What a nanobody needs to hold a mixed greasy and charged helical patch

The target is a CoA-binding domain-containing protein from the Terrabacteria group, and the binder is a nanobody. The site poses a mixed chemical problem. Greasy and aromatic side chains (Trp32, Ile34, Phe35, Leu40, Phe79, Leu105, Phe109) lie among charged ones, notably Arg31, Glu38 and Lys41. A binder must fill the greasy ground without leaving those charges poorly matched.

Every structure and every outcome here was computed from models of the two proteins together; nothing was measured in a laboratory.

Target sequence: MMTSRHVSAELLHRLFRPRSIALVGATDNSRWSIFTFENLKTYGFSGPIYLVNPNRTIVHGEQAYKTLHALPEPVDLAFIMLPTKYVLSTIKEAAELGTTNFVVLTSGFSEVGERV

Starting nanobody: EVQLVESGGGLVQAGGSLRLSCAASGFTLSGNWNYWYRQAPGKEREWVAAITPRGNLYYADSVKGRFTISRDNSKNTVYLQMNSLKPEDTAVYYCNVAKALGIIIFIEYWGQGTQVTVSS

Backbone model:
Amino acid sequence: MMTSRHVSAELLHRLFRPRSIALVGATDNSRWSIFTFENLKTYGFSGPIYLVNPNRTIVHGEQAYKTLHALPEPVDLAFIMLPTKYVLSTIKEAAELGTTNFVVLTSGFSEVGERV
Amino acid sequence: EVQLVESGGGLVQAGGSLRLSCAASGFTLSGNWNYWYRQAPGKEREWVAAITPRGNLYYADSVKGRFTISRDNSKNTVYLQMNSLKPEDTAVYYCNVAKALGIIIFIEYWGQGTQVTVSS
């Protein structure tokens, strides 16, 4: 099974079992934000879940951080729940901080109430 | 076969109240995602209230303090109590339920919708 394109067991573990997660663009008005956060809690994820929103200090009943740079650590996995125009720049910022795994959630749900 | 049947919509004057019901068959509401959505003419569909699998309640800012979502597990029915109604609440209201299969993977079902019209 050894090829130049195989993924190590350690790398696969980090992709499926992240030690820390950020929800970027998290808000109580986003179905993706609520859905992802609550499912992580229901699934029993034991690491920190960081909520990032420049305009909110409390999201889902927990402290939110204004920026990725404000997090106490770089995360293993970032869920990007921002408008499409901010996705690429956010991935670049997170990658510069050391984040290597991303899930982009940009469609399929209507957002409630304009925030900006 | 999953069926969601909304009822309780109608015409009401501003400041009035309505109670919407969504009776589910072929799908157990308890322990799953339960939503009320609405869609006003010319606007995108938006959620207004949710019950999570853990039983947490969420409300859109536009309805917070006026609407209450609840569930009667013995009747497999979810409700939306709408108080202090405004003309801006005029919309078709949809029941939505979802079973999570993973963190971001789900199967969801929609009702046909019930019209709520709030006159000024």
């Amino acid at each position: 099974m050894m090829t130049s394109r195989h993924v190590s067991a350690e790398l696969l573990h980090r992709l499926f079992r992240p030690r820390s997660i950020a929800l970027v663009g998290a808000t109580d008005n986003s179905r993706w934000s609520i859905f992802t956060f609550e499912n992580l809690k229901t699934y029993g994820f034991s690491g920190p879940i960081y909520l990032v929103n420049p305009n909110r200090t409390i999201v889902h009943g927990e402290q939110a951080y204004k920026t990725l740079h404000a997090l106490p650590e770089p995360v293993d996995l970032a869920f990007i729940m921002l408008p499409t125009k901010y996705v690429l720049s956010t991935i670049k910022e997170a990658a510069e901080l050391g984040t290597t795994n991303f899930v982009v959630l940009t469609s399929g749900f209507s957002e409630v109430g304009e925030r900006v | 076969e999953v069926q969601l049947v909304e009822s309780g919509g109608g015409l009401v004057q501003a400041g009035g109240s309505l109670r919407l019901s969504c009776a589910a068959s072929g799908f157990t509401l308890s322990g799953n995602w339960n939503y009320w959505y609405r869609q006003a003419p010319g606007k995108e569909r938006e959620w207004v209230a949710a019950i999570t699998p853990r039983g947490n309640l969420y409300y859109a800012d536009s309805v917070k303090g006026r609407f209450t979502i609840s569930r009667d597990n013995s009747k497999n029915t979810v409700y939306l109590q709408m108080n202090s109604l405004k003309p801006e609440d005029t919309a078709v209201y949809y029941c939505n339920v979802a079973k999570a299969l993973g963190i971001i993977i789900f199967i969801e079902y929609w009702g046909q919708g019930t019209q709520v019209t709030v006159s000024s």

Residues are numbered sequentially along each chain, not by an antibody scheme. In the starting model, CDR1 placed Trp33 and Tyr35 on the target's first helix, CDR2 gathered around the target's Glu38, and CDR3 laid Ile103, Ile104 and Phe106 over the greasy patch. Each trial below changed the reference, meaning the best design so far.

Trial 1. N56I/Y58A, both in CDR2, was predicted to diminish binding greatly, so the starting design remained the reference. Asn56 had hydrogen-bonded to the target's Glu38, while Tyr58 had reached Glu38, Asp28, Ile34 and His60. With the changes, the model could not settle on a trustworthy interface. Alanine's loss of the broad tyrosine ring is one plausible cause, though the two changes were not separated.

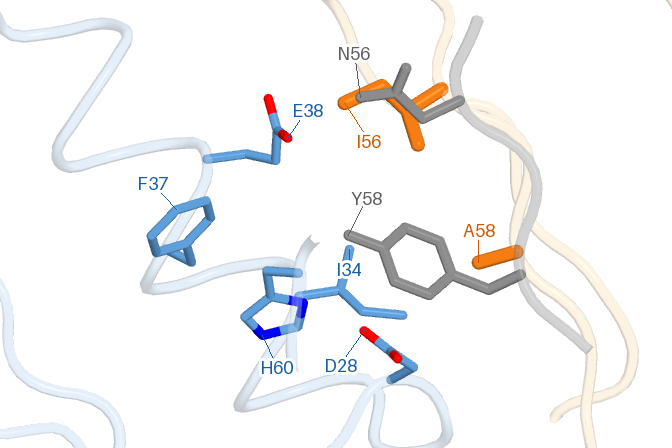
Close-up of Y58A/N56I with target residues Asp28, Ile34, Phe37, Glu38 and His60; the old side chains are gray, the new ones orange and the target's residues blue. The close-ups each come from a single predicted structure, whose polar contacts are dashed; the discussion ignores those that don't recur across predictions.

Trial 2. N56H/E108Y paired a CDR2 change with one in CDR3, and was computed to be highly unfavorable; the reference stood. Binder Asn56 had bonded to the target's Glu38, and binder Glu108 had formed a salt bridge with the target's Arg31. No reliable arrangement emerged for either replacement. Tyrosine lacks the negative charge that had faced Arg31 in this pose, which may have contributed.

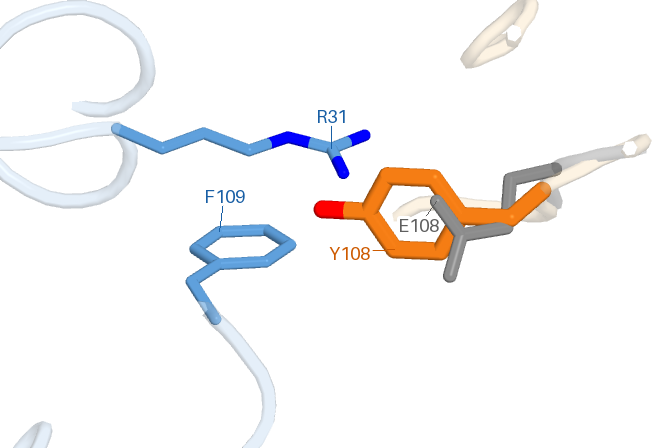
Close-up of E108Y, laid onto the earlier design's pose, with target residues Arg31 and Phe109.

Trial 3. Y35F/F106Y, in CDR1 and CDR3, was predicted to improve binding and became the new reference. Phe35 still packed against the target's Arg31 but gave up tyrosine's hydrogen bond to it. Tyr106 kept the target's Phe35 and Phe109 while losing Trp32. Elsewhere, the backbone of binder Leu101 gained a hydrogen bond to the target's Tyr43, and Ala100 lost its contact with Phe35. These contacts do not clearly explain the gain.

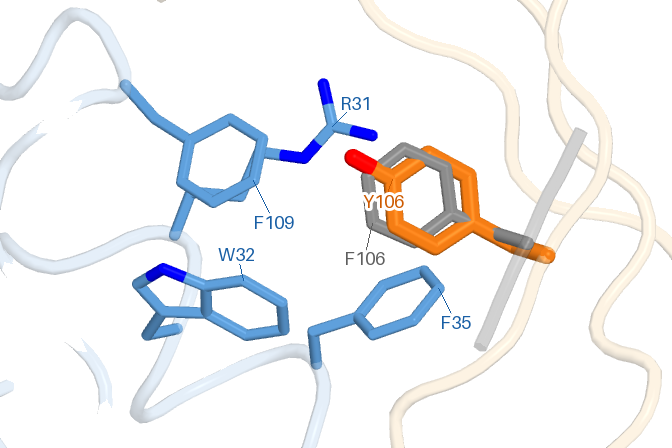
Close-up of F106Y with target residues Arg31, Trp32, Phe35 and Phe109.

Trial 4. Y58R/G102A/I103N was predicted to be severely damaging, and the reference was kept. Tyr58 had packed on the target's Ile34, Glu38 and His60; Gly102 had offered a backbone hydrogen bond to Tyr43; and Ile103 had filled a pocket lined by Thr36, Asn39, Leu40, Tyr43 and Phe79. The altered interface could not be modelled with confidence. Polar asparagine is probably a poor match for that largely greasy pocket, but three changes share the result.

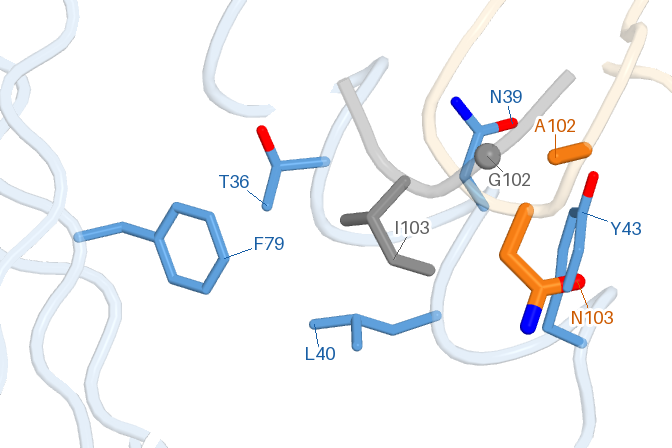
Close-up of I103N/G102A, laid onto the earlier design's pose, with target residues Thr36, Asn39, Leu40, Tyr43 and Phe79.

Trial 5. F35L/I103V kept both positions greasy but made both side chains smaller. It was predicted to impair binding, and the reference did not change. Leu35 touched the target's Phe35 instead of Arg31. Val103 kept its backbone hydrogen bond to the target's Asn39 but lost packing on Asn39 and Tyr43. Binder Gly102 and Tyr106 also lost contacts, with Tyr43 and Phe109. Less greasy surface in the pocket may be part of the cost.

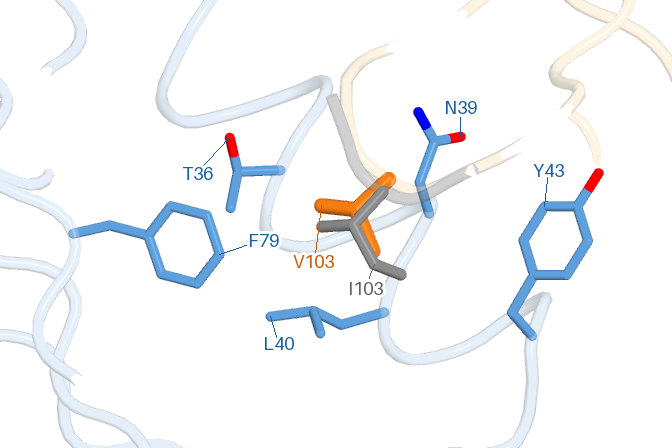
Close-up of I103V with target residues Thr36, Asn39, Leu40, Tyr43 and Phe79.

Trial 6. T52Y/P53N, neighbors in CDR2, was computed to be strongly unfavorable and was not carried forward. Thr52 had both hydrogen-bonded to and packed on the target's Glu38; Tyr52 packed on Glu38 and Thr42 without the hydrogen bond. Residue 53 made only slight contact with Thr42 either way. Binder Arg54 lost its salt bridge with Glu38 and its packing on Lys41, although Tyr106 gained Trp32. Losing threonine's polar contact with a charged residue may have hurt.

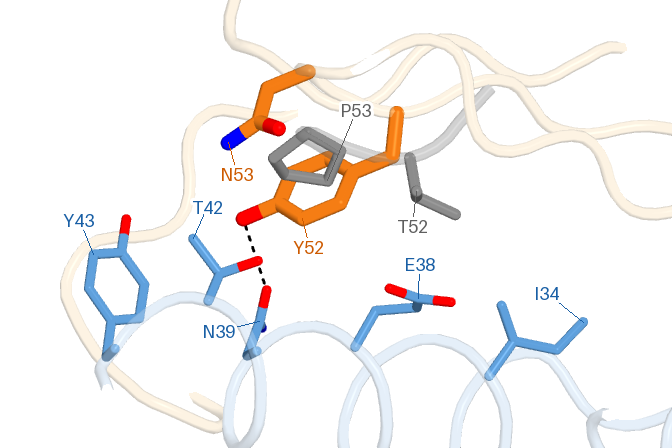
Close-up of T52Y/P53N with target residues Ile34, Glu38, Asn39, Thr42 and Tyr43.

Trial 7. W33F/I105E, in CDR1 and CDR3, was predicted to boost binding, and it replaced the reference. Phe33 packed on the same four target residues as tryptophan had (Ile34, Phe35, Glu38 and Asn39), without the hydrogen bond to Asn39. Glu105 only grazed the target's His6 and Phe35. Around Glu38, binder Pro53 and Arg54 gained contacts while Asn56 and Tyr58 lost some. The smaller phenylalanine may simply fit more easily, but the pair was not separated.

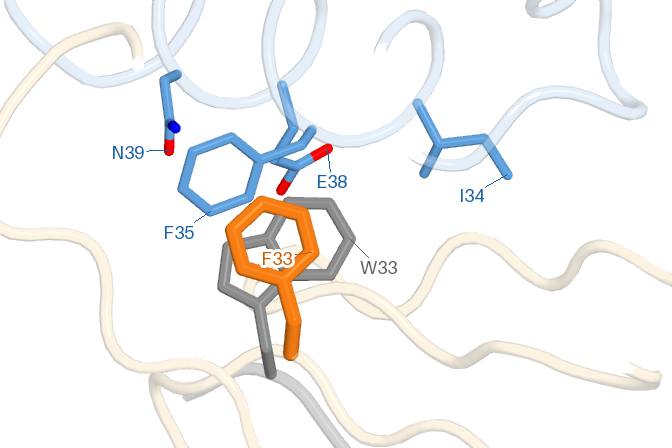
Close-up of W33F with target residues Ile34, Phe35, Glu38 and Asn39.

Trial 8. R54S/A98V was predicted to be tolerated, leaving binding about the same, so the reference stayed. Ser54 kept the backbone hydrogen bond to the target's Glu38 and added one from its side chain, but gave up arginine's salt bridge and its packing on Lys41. In CDR3, Val98 packed on Phe35 and Phe109, where alanine had only brushed Phe109. The gains and losses may have offset each other.

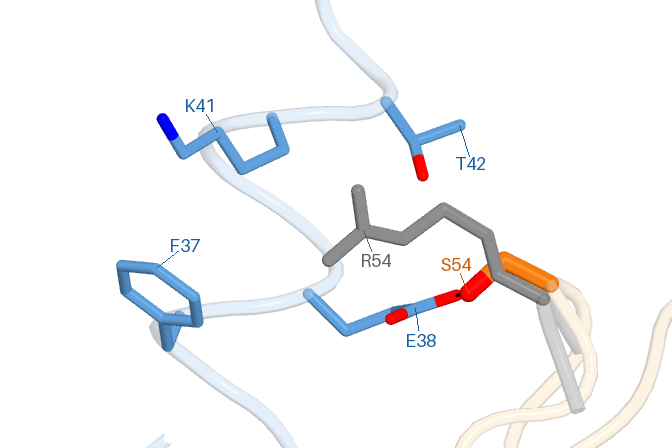
Close-up of R54S with target residues Phe37, Glu38, Lys41 and Thr42.

Trial 9. Y58R/A98Y/Y106V was predicted to diminish binding sharply; the reference held. Tyr58 had by now been packing on the target's Asp28, Ile34 and His60, with a hydrogen bond to His60, and Tyr106 had covered Trp32, Phe35 and Phe109. The model offered no dependable placement for the new side chains. Valine brings no aromatic ring to that aromatic cluster, a likely handicap, although all three changes came together.

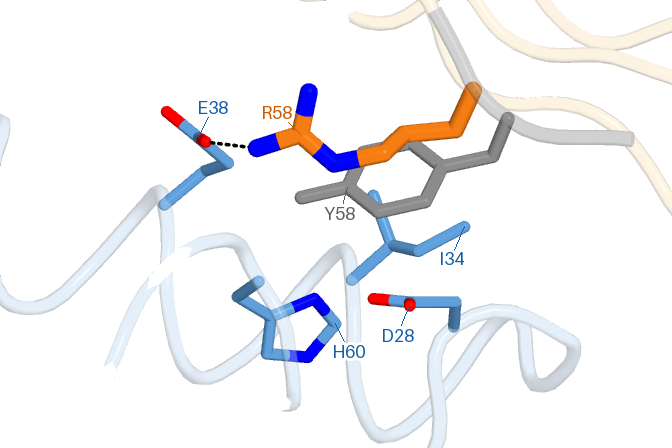
Close-up of Y58R with target residues Asp28, Ile34, Glu38 and His60.

Trial 10. T52I/Y106H was computed to be very unfavorable, and the reference was retained. Ile52 still packed on the target's Glu38 but could not hydrogen-bond to it through its side chain, a plausible penalty beside a charged group. His106 kept Trp32 and Phe35 but lost Phe109. Binder Phe33 also lost Ile34, and Arg54 lost two of its contacts. New contacts from Trp47 to Asp28 and from Asp61 to Asn29 did not rescue the prediction.

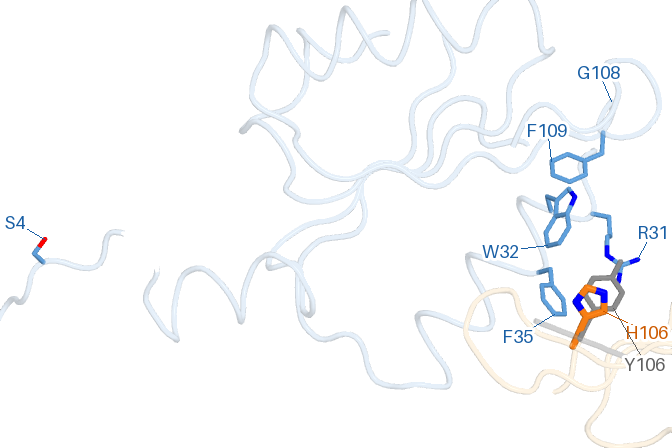
Close-up of Y106H with target residues Ser4, Arg31, Trp32, Phe35, Gly108 and Phe109.

Trial 11. E105S/Y106F, both in CDR3, was predicted to be neutral, so the reference was unchanged. Ser105 formed a hydrogen bond to the target's Glu10, where glutamate had only grazed His6 and Phe35. Phe106 packed on Trp32, Phe35 and Phe109 exactly as tyrosine had. That suggests the aromatic ring matters more here than the hydroxyl.

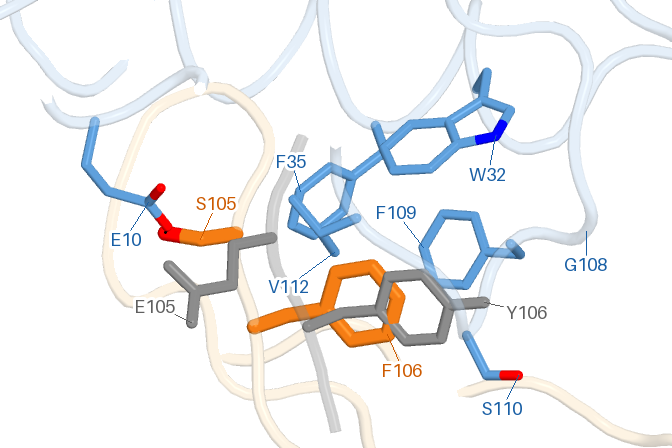
Close-up of Y106F/E105S with target residues Glu10, Trp32, Phe35, Gly108, Phe109, Ser110 and Val112.

Trial 12. P53Y/Y58N/N96Y was predicted to be heavily damaging and was set aside. Pro53 had packed on the target's Glu38, and Tyr58 had covered Asp28, Ile34 and His60, while Asn96 had no lasting contact to lose. The new interface was too uncertain to read. Asparagine is smaller and more polar than tyrosine, so it probably covers Ile34 less well, but the blame cannot be divided.

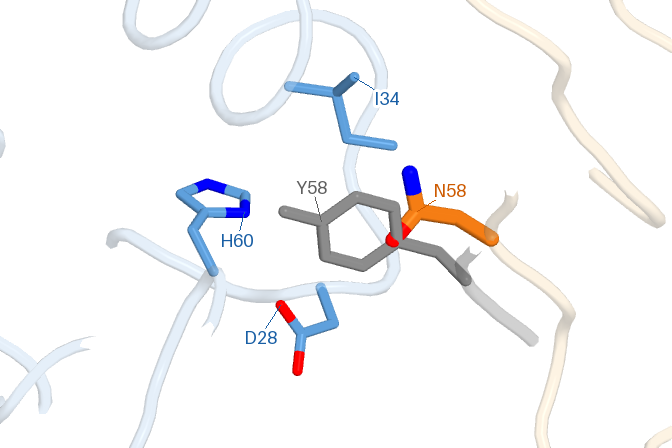
Close-up of Y58N with target residues Asp28, Ile34 and His60.

Trial 13. R54W/Y106F/E108R was computed to leave binding essentially level, and the reference stayed in place. Trp54 kept arginine's backbone hydrogen bond to the target's Glu38 and its packing on Glu38 and Lys41, trading the salt bridge for a hydrogen bond to Thr42. Phe106 held its three aromatic contacts and added Glu111. Arg108 packed on Phe109 and Glu111 and hydrogen-bonded to the backbone of Phe109. Pro53 lost Glu38. These extra contacts brought no predicted benefit, and why is unclear.

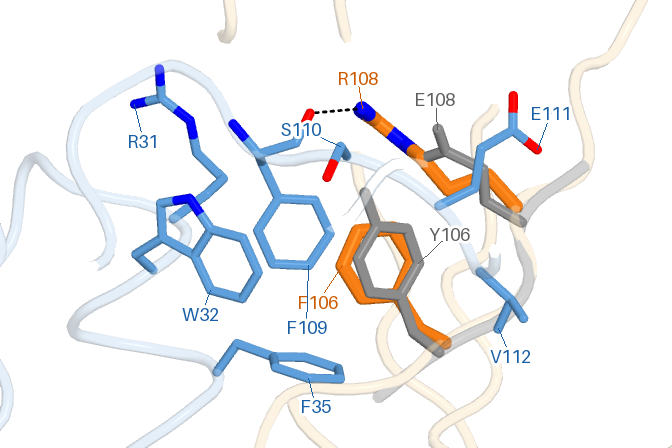
Close-up of Y106F/E108R with target residues Arg31, Trp32, Phe35, Phe109, Ser110, Glu111 and Val112.

Trial 14. I103S/I104L, at the center of CDR3, was predicted to impair binding severely; the reference remained. Ile103 had packed on the target's Asn39, Leu40, Tyr43 and Phe79, and Ile104 on Trp32, Phe79 and Leu105. No convincing interface was modelled after the swap. Serine is small and polar, so it likely fills the greasy pocket badly. Leucine's share of the loss is unknown.

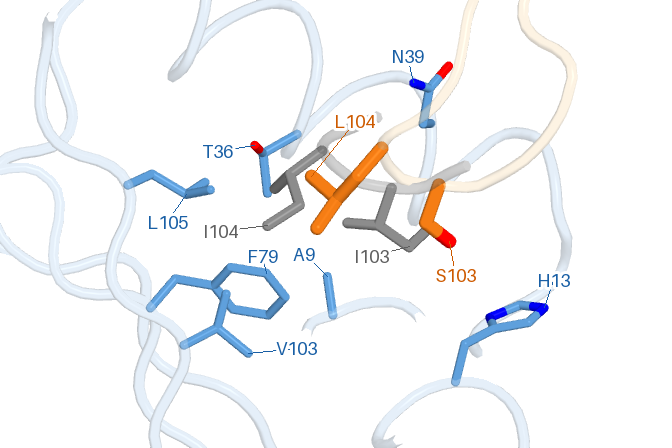
Close-up of I104L/I103S with target residues Ala9, His13, Thr36, Asn39, Phe79, Val103 and Leu105.

Trial 15. A98V/I107E/E108S, all in CDR3, was predicted to be advantageous and became the reference. Val98 packed on the target's Phe35 and Phe109, more than alanine had managed. Glu107 packed on Arg115, where isoleucine had made no steady contact, and their opposite charges may help. Ser108 sat lightly near Ser110 and Glu114. The three contributions cannot be separated.

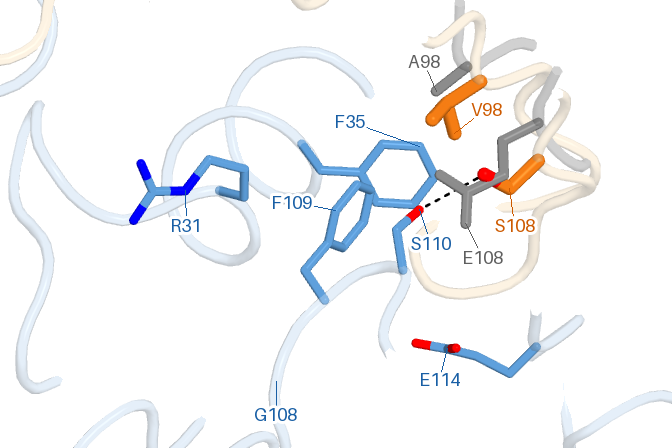
Close-up of E108S/A98V with target residues Arg31, Phe35, Gly108, Phe109, Ser110 and Glu114.

Trial 16. Y58R/I103V was predicted to diminish binding by a wide margin, and the reference was not replaced. Arg58 made a salt bridge with the target's Asp28 and still packed on Ile34, but lost His60. Val103 kept its backbone hydrogen bond to Asn39 and its packing on Leu40 and Phe79, while losing Ala9, Asn39 and Tyr43. Binder Asn56 also lost its hydrogen bond to Glu38. The new salt bridge evidently did not compensate, perhaps because less greasy surface was covered.

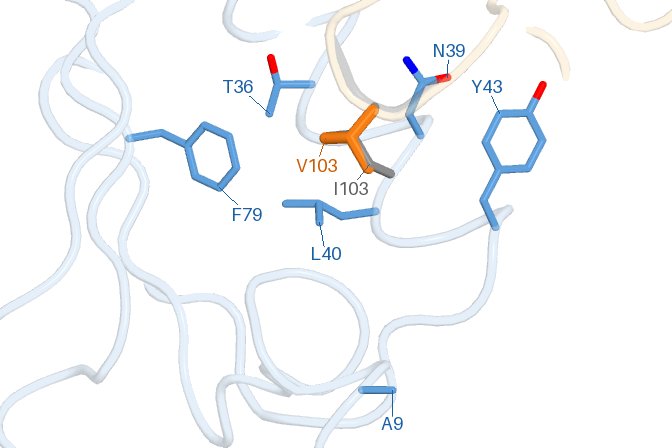
Close-up of I103V with target residues Ala9, Thr36, Asn39, Leu40, Tyr43 and Phe79.

Trial 17. F35V/I104Q was computed to be extremely unfavorable, so the reference carried on. The whole binding pose shifted. Val35 merely grazed the target's Phe35, whereas phenylalanine had packed on Arg31 and Phe109. Gln104 kept Phe79 and Leu105 but lost Trp32; its polar side chain probably suits that greasy spot poorly. Binder Phe33, Asn56 and Ala100 each lost a contact too, despite new ones from Trp47, Asp61 and Tyr106.

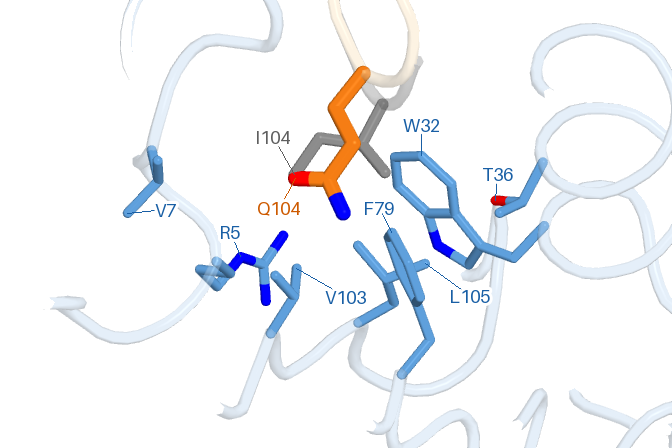
Close-up of I104Q with target residues Arg5, Val7, Trp32, Thr36, Phe79, Val103 and Leu105.

Trial 18. F33W/V98A/Y106F returned three positions to their starting residues. It was predicted to be profoundly damaging, and the reference was kept. Trp33 regained its hydrogen bond to the target's Asn39, but Ala98 lost steady contact with Phe35 and Phe109. Phe106 lost Trp32 and Ser110 while gaining Val112. Binder Phe35 also came away from Arg31. Alanine's smaller greasy surface may explain part of the drop.

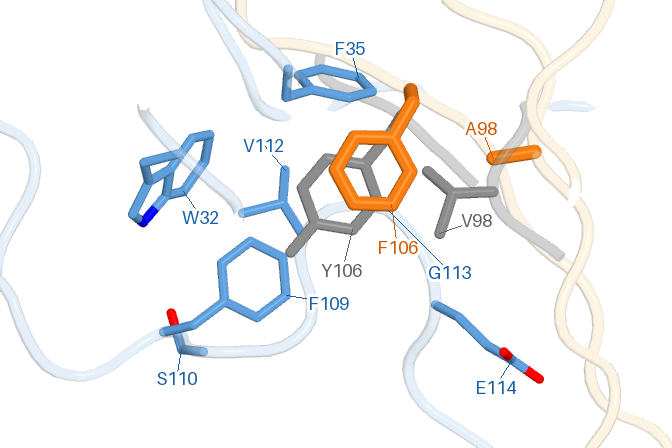
Close-up of Y106F/V98A with target residues Trp32, Phe35, Phe109, Ser110, Val112, Gly113 and Glu114.

Trial 19. T52Y/E105Y was predicted to impair binding drastically, and the reference stood. Thr52 had hydrogen-bonded to and packed on the target's Glu38, while Glu105 had only skimmed His6 and Phe35. The model found no arrangement worth trusting. Tyrosine is much bulkier than threonine and may crowd the space beside Glu38, though E105Y could also be responsible.

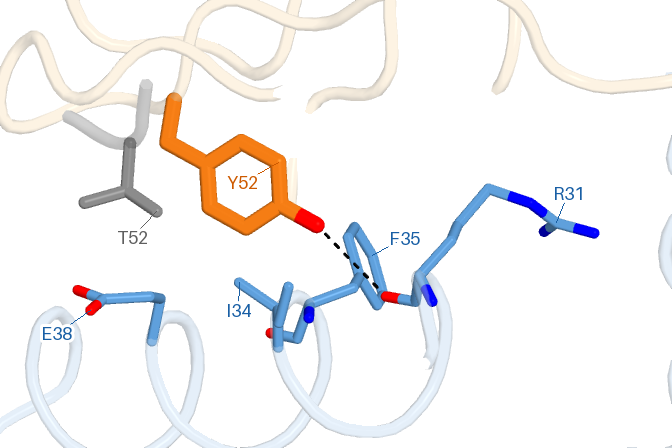
Close-up of T52Y with target residues Arg31, Ile34, Phe35 and Glu38.

The best design overall was therefore the one adopted in Trial 15. It carries W33F, Y35F, A98V, I105E, F106Y, I107E and E108S, and its binding is predicted to be far better than that of the starting nanobody.

Best design: EVQLVESGGGLVQAGGSLRLSCAASGFTLSGNFNFWYRQAPGKEREWVAAITPRGNLYYADSVKGRFTISRDNSKNTVYLQMNSLKPEDTAVYYCNVVKALGIIEYESYWGQGTQVTVSS

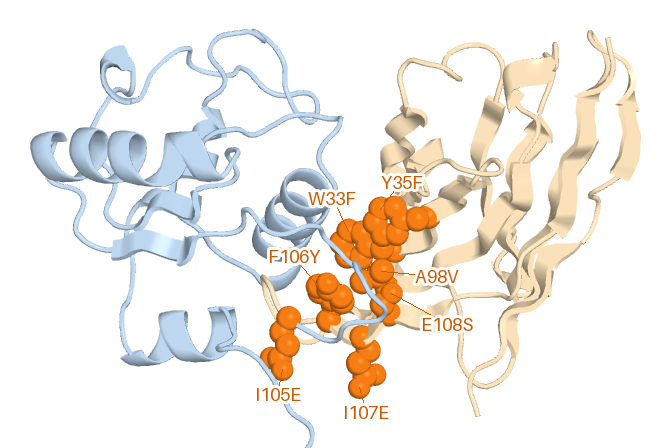
The whole final complex, with the target in pale blue, the binder in pale orange and the side chains that differ from the start as orange spheres.

What does this target want from a binder? The predictions favor a greasy CDR3 core. Isoleucine at 103 served best: asparagine, serine and valine all appeared in losing combinations. Isoleucine at 104 also looks worth keeping, since leucine and glutamine fared badly in company. At 106 an aromatic ring is favored, with tyrosine and phenylalanine often interchangeable; valine and histidine came with large predicted losses. Valine at 98 suits the ground between the target's Phe35 and Phe109, although its benefit was never isolated.

In CDR1, phenylalanine is favored at both 33 and 35, the latter against the target's Arg31. Leucine and valine at 35 came with predicted losses, as did a return to tryptophan at 33, always alongside other changes.

Around the target's Glu38, the predictions favor a small, polar threonine at 52; tyrosine and isoleucine both accompanied large losses. Tyrosine at 58 appears important, because alanine, asparagine and arginine all failed there in combination. Asn56 and Pro53 are best left alone on the same guarded evidence. Position 54 is more forgiving: serine and tryptophan were both tolerated.

At the edge of CDR3, glutamate at 107 can sit against the target's Arg115, and positions 105 and 108 accept some variety, though tyrosine at either came with a large predicted loss. Above all, avoid putting polar side chains into the pocket that holds Ile103, and do not expect a new salt bridge or hydrogen bond to make up for lost greasy contact.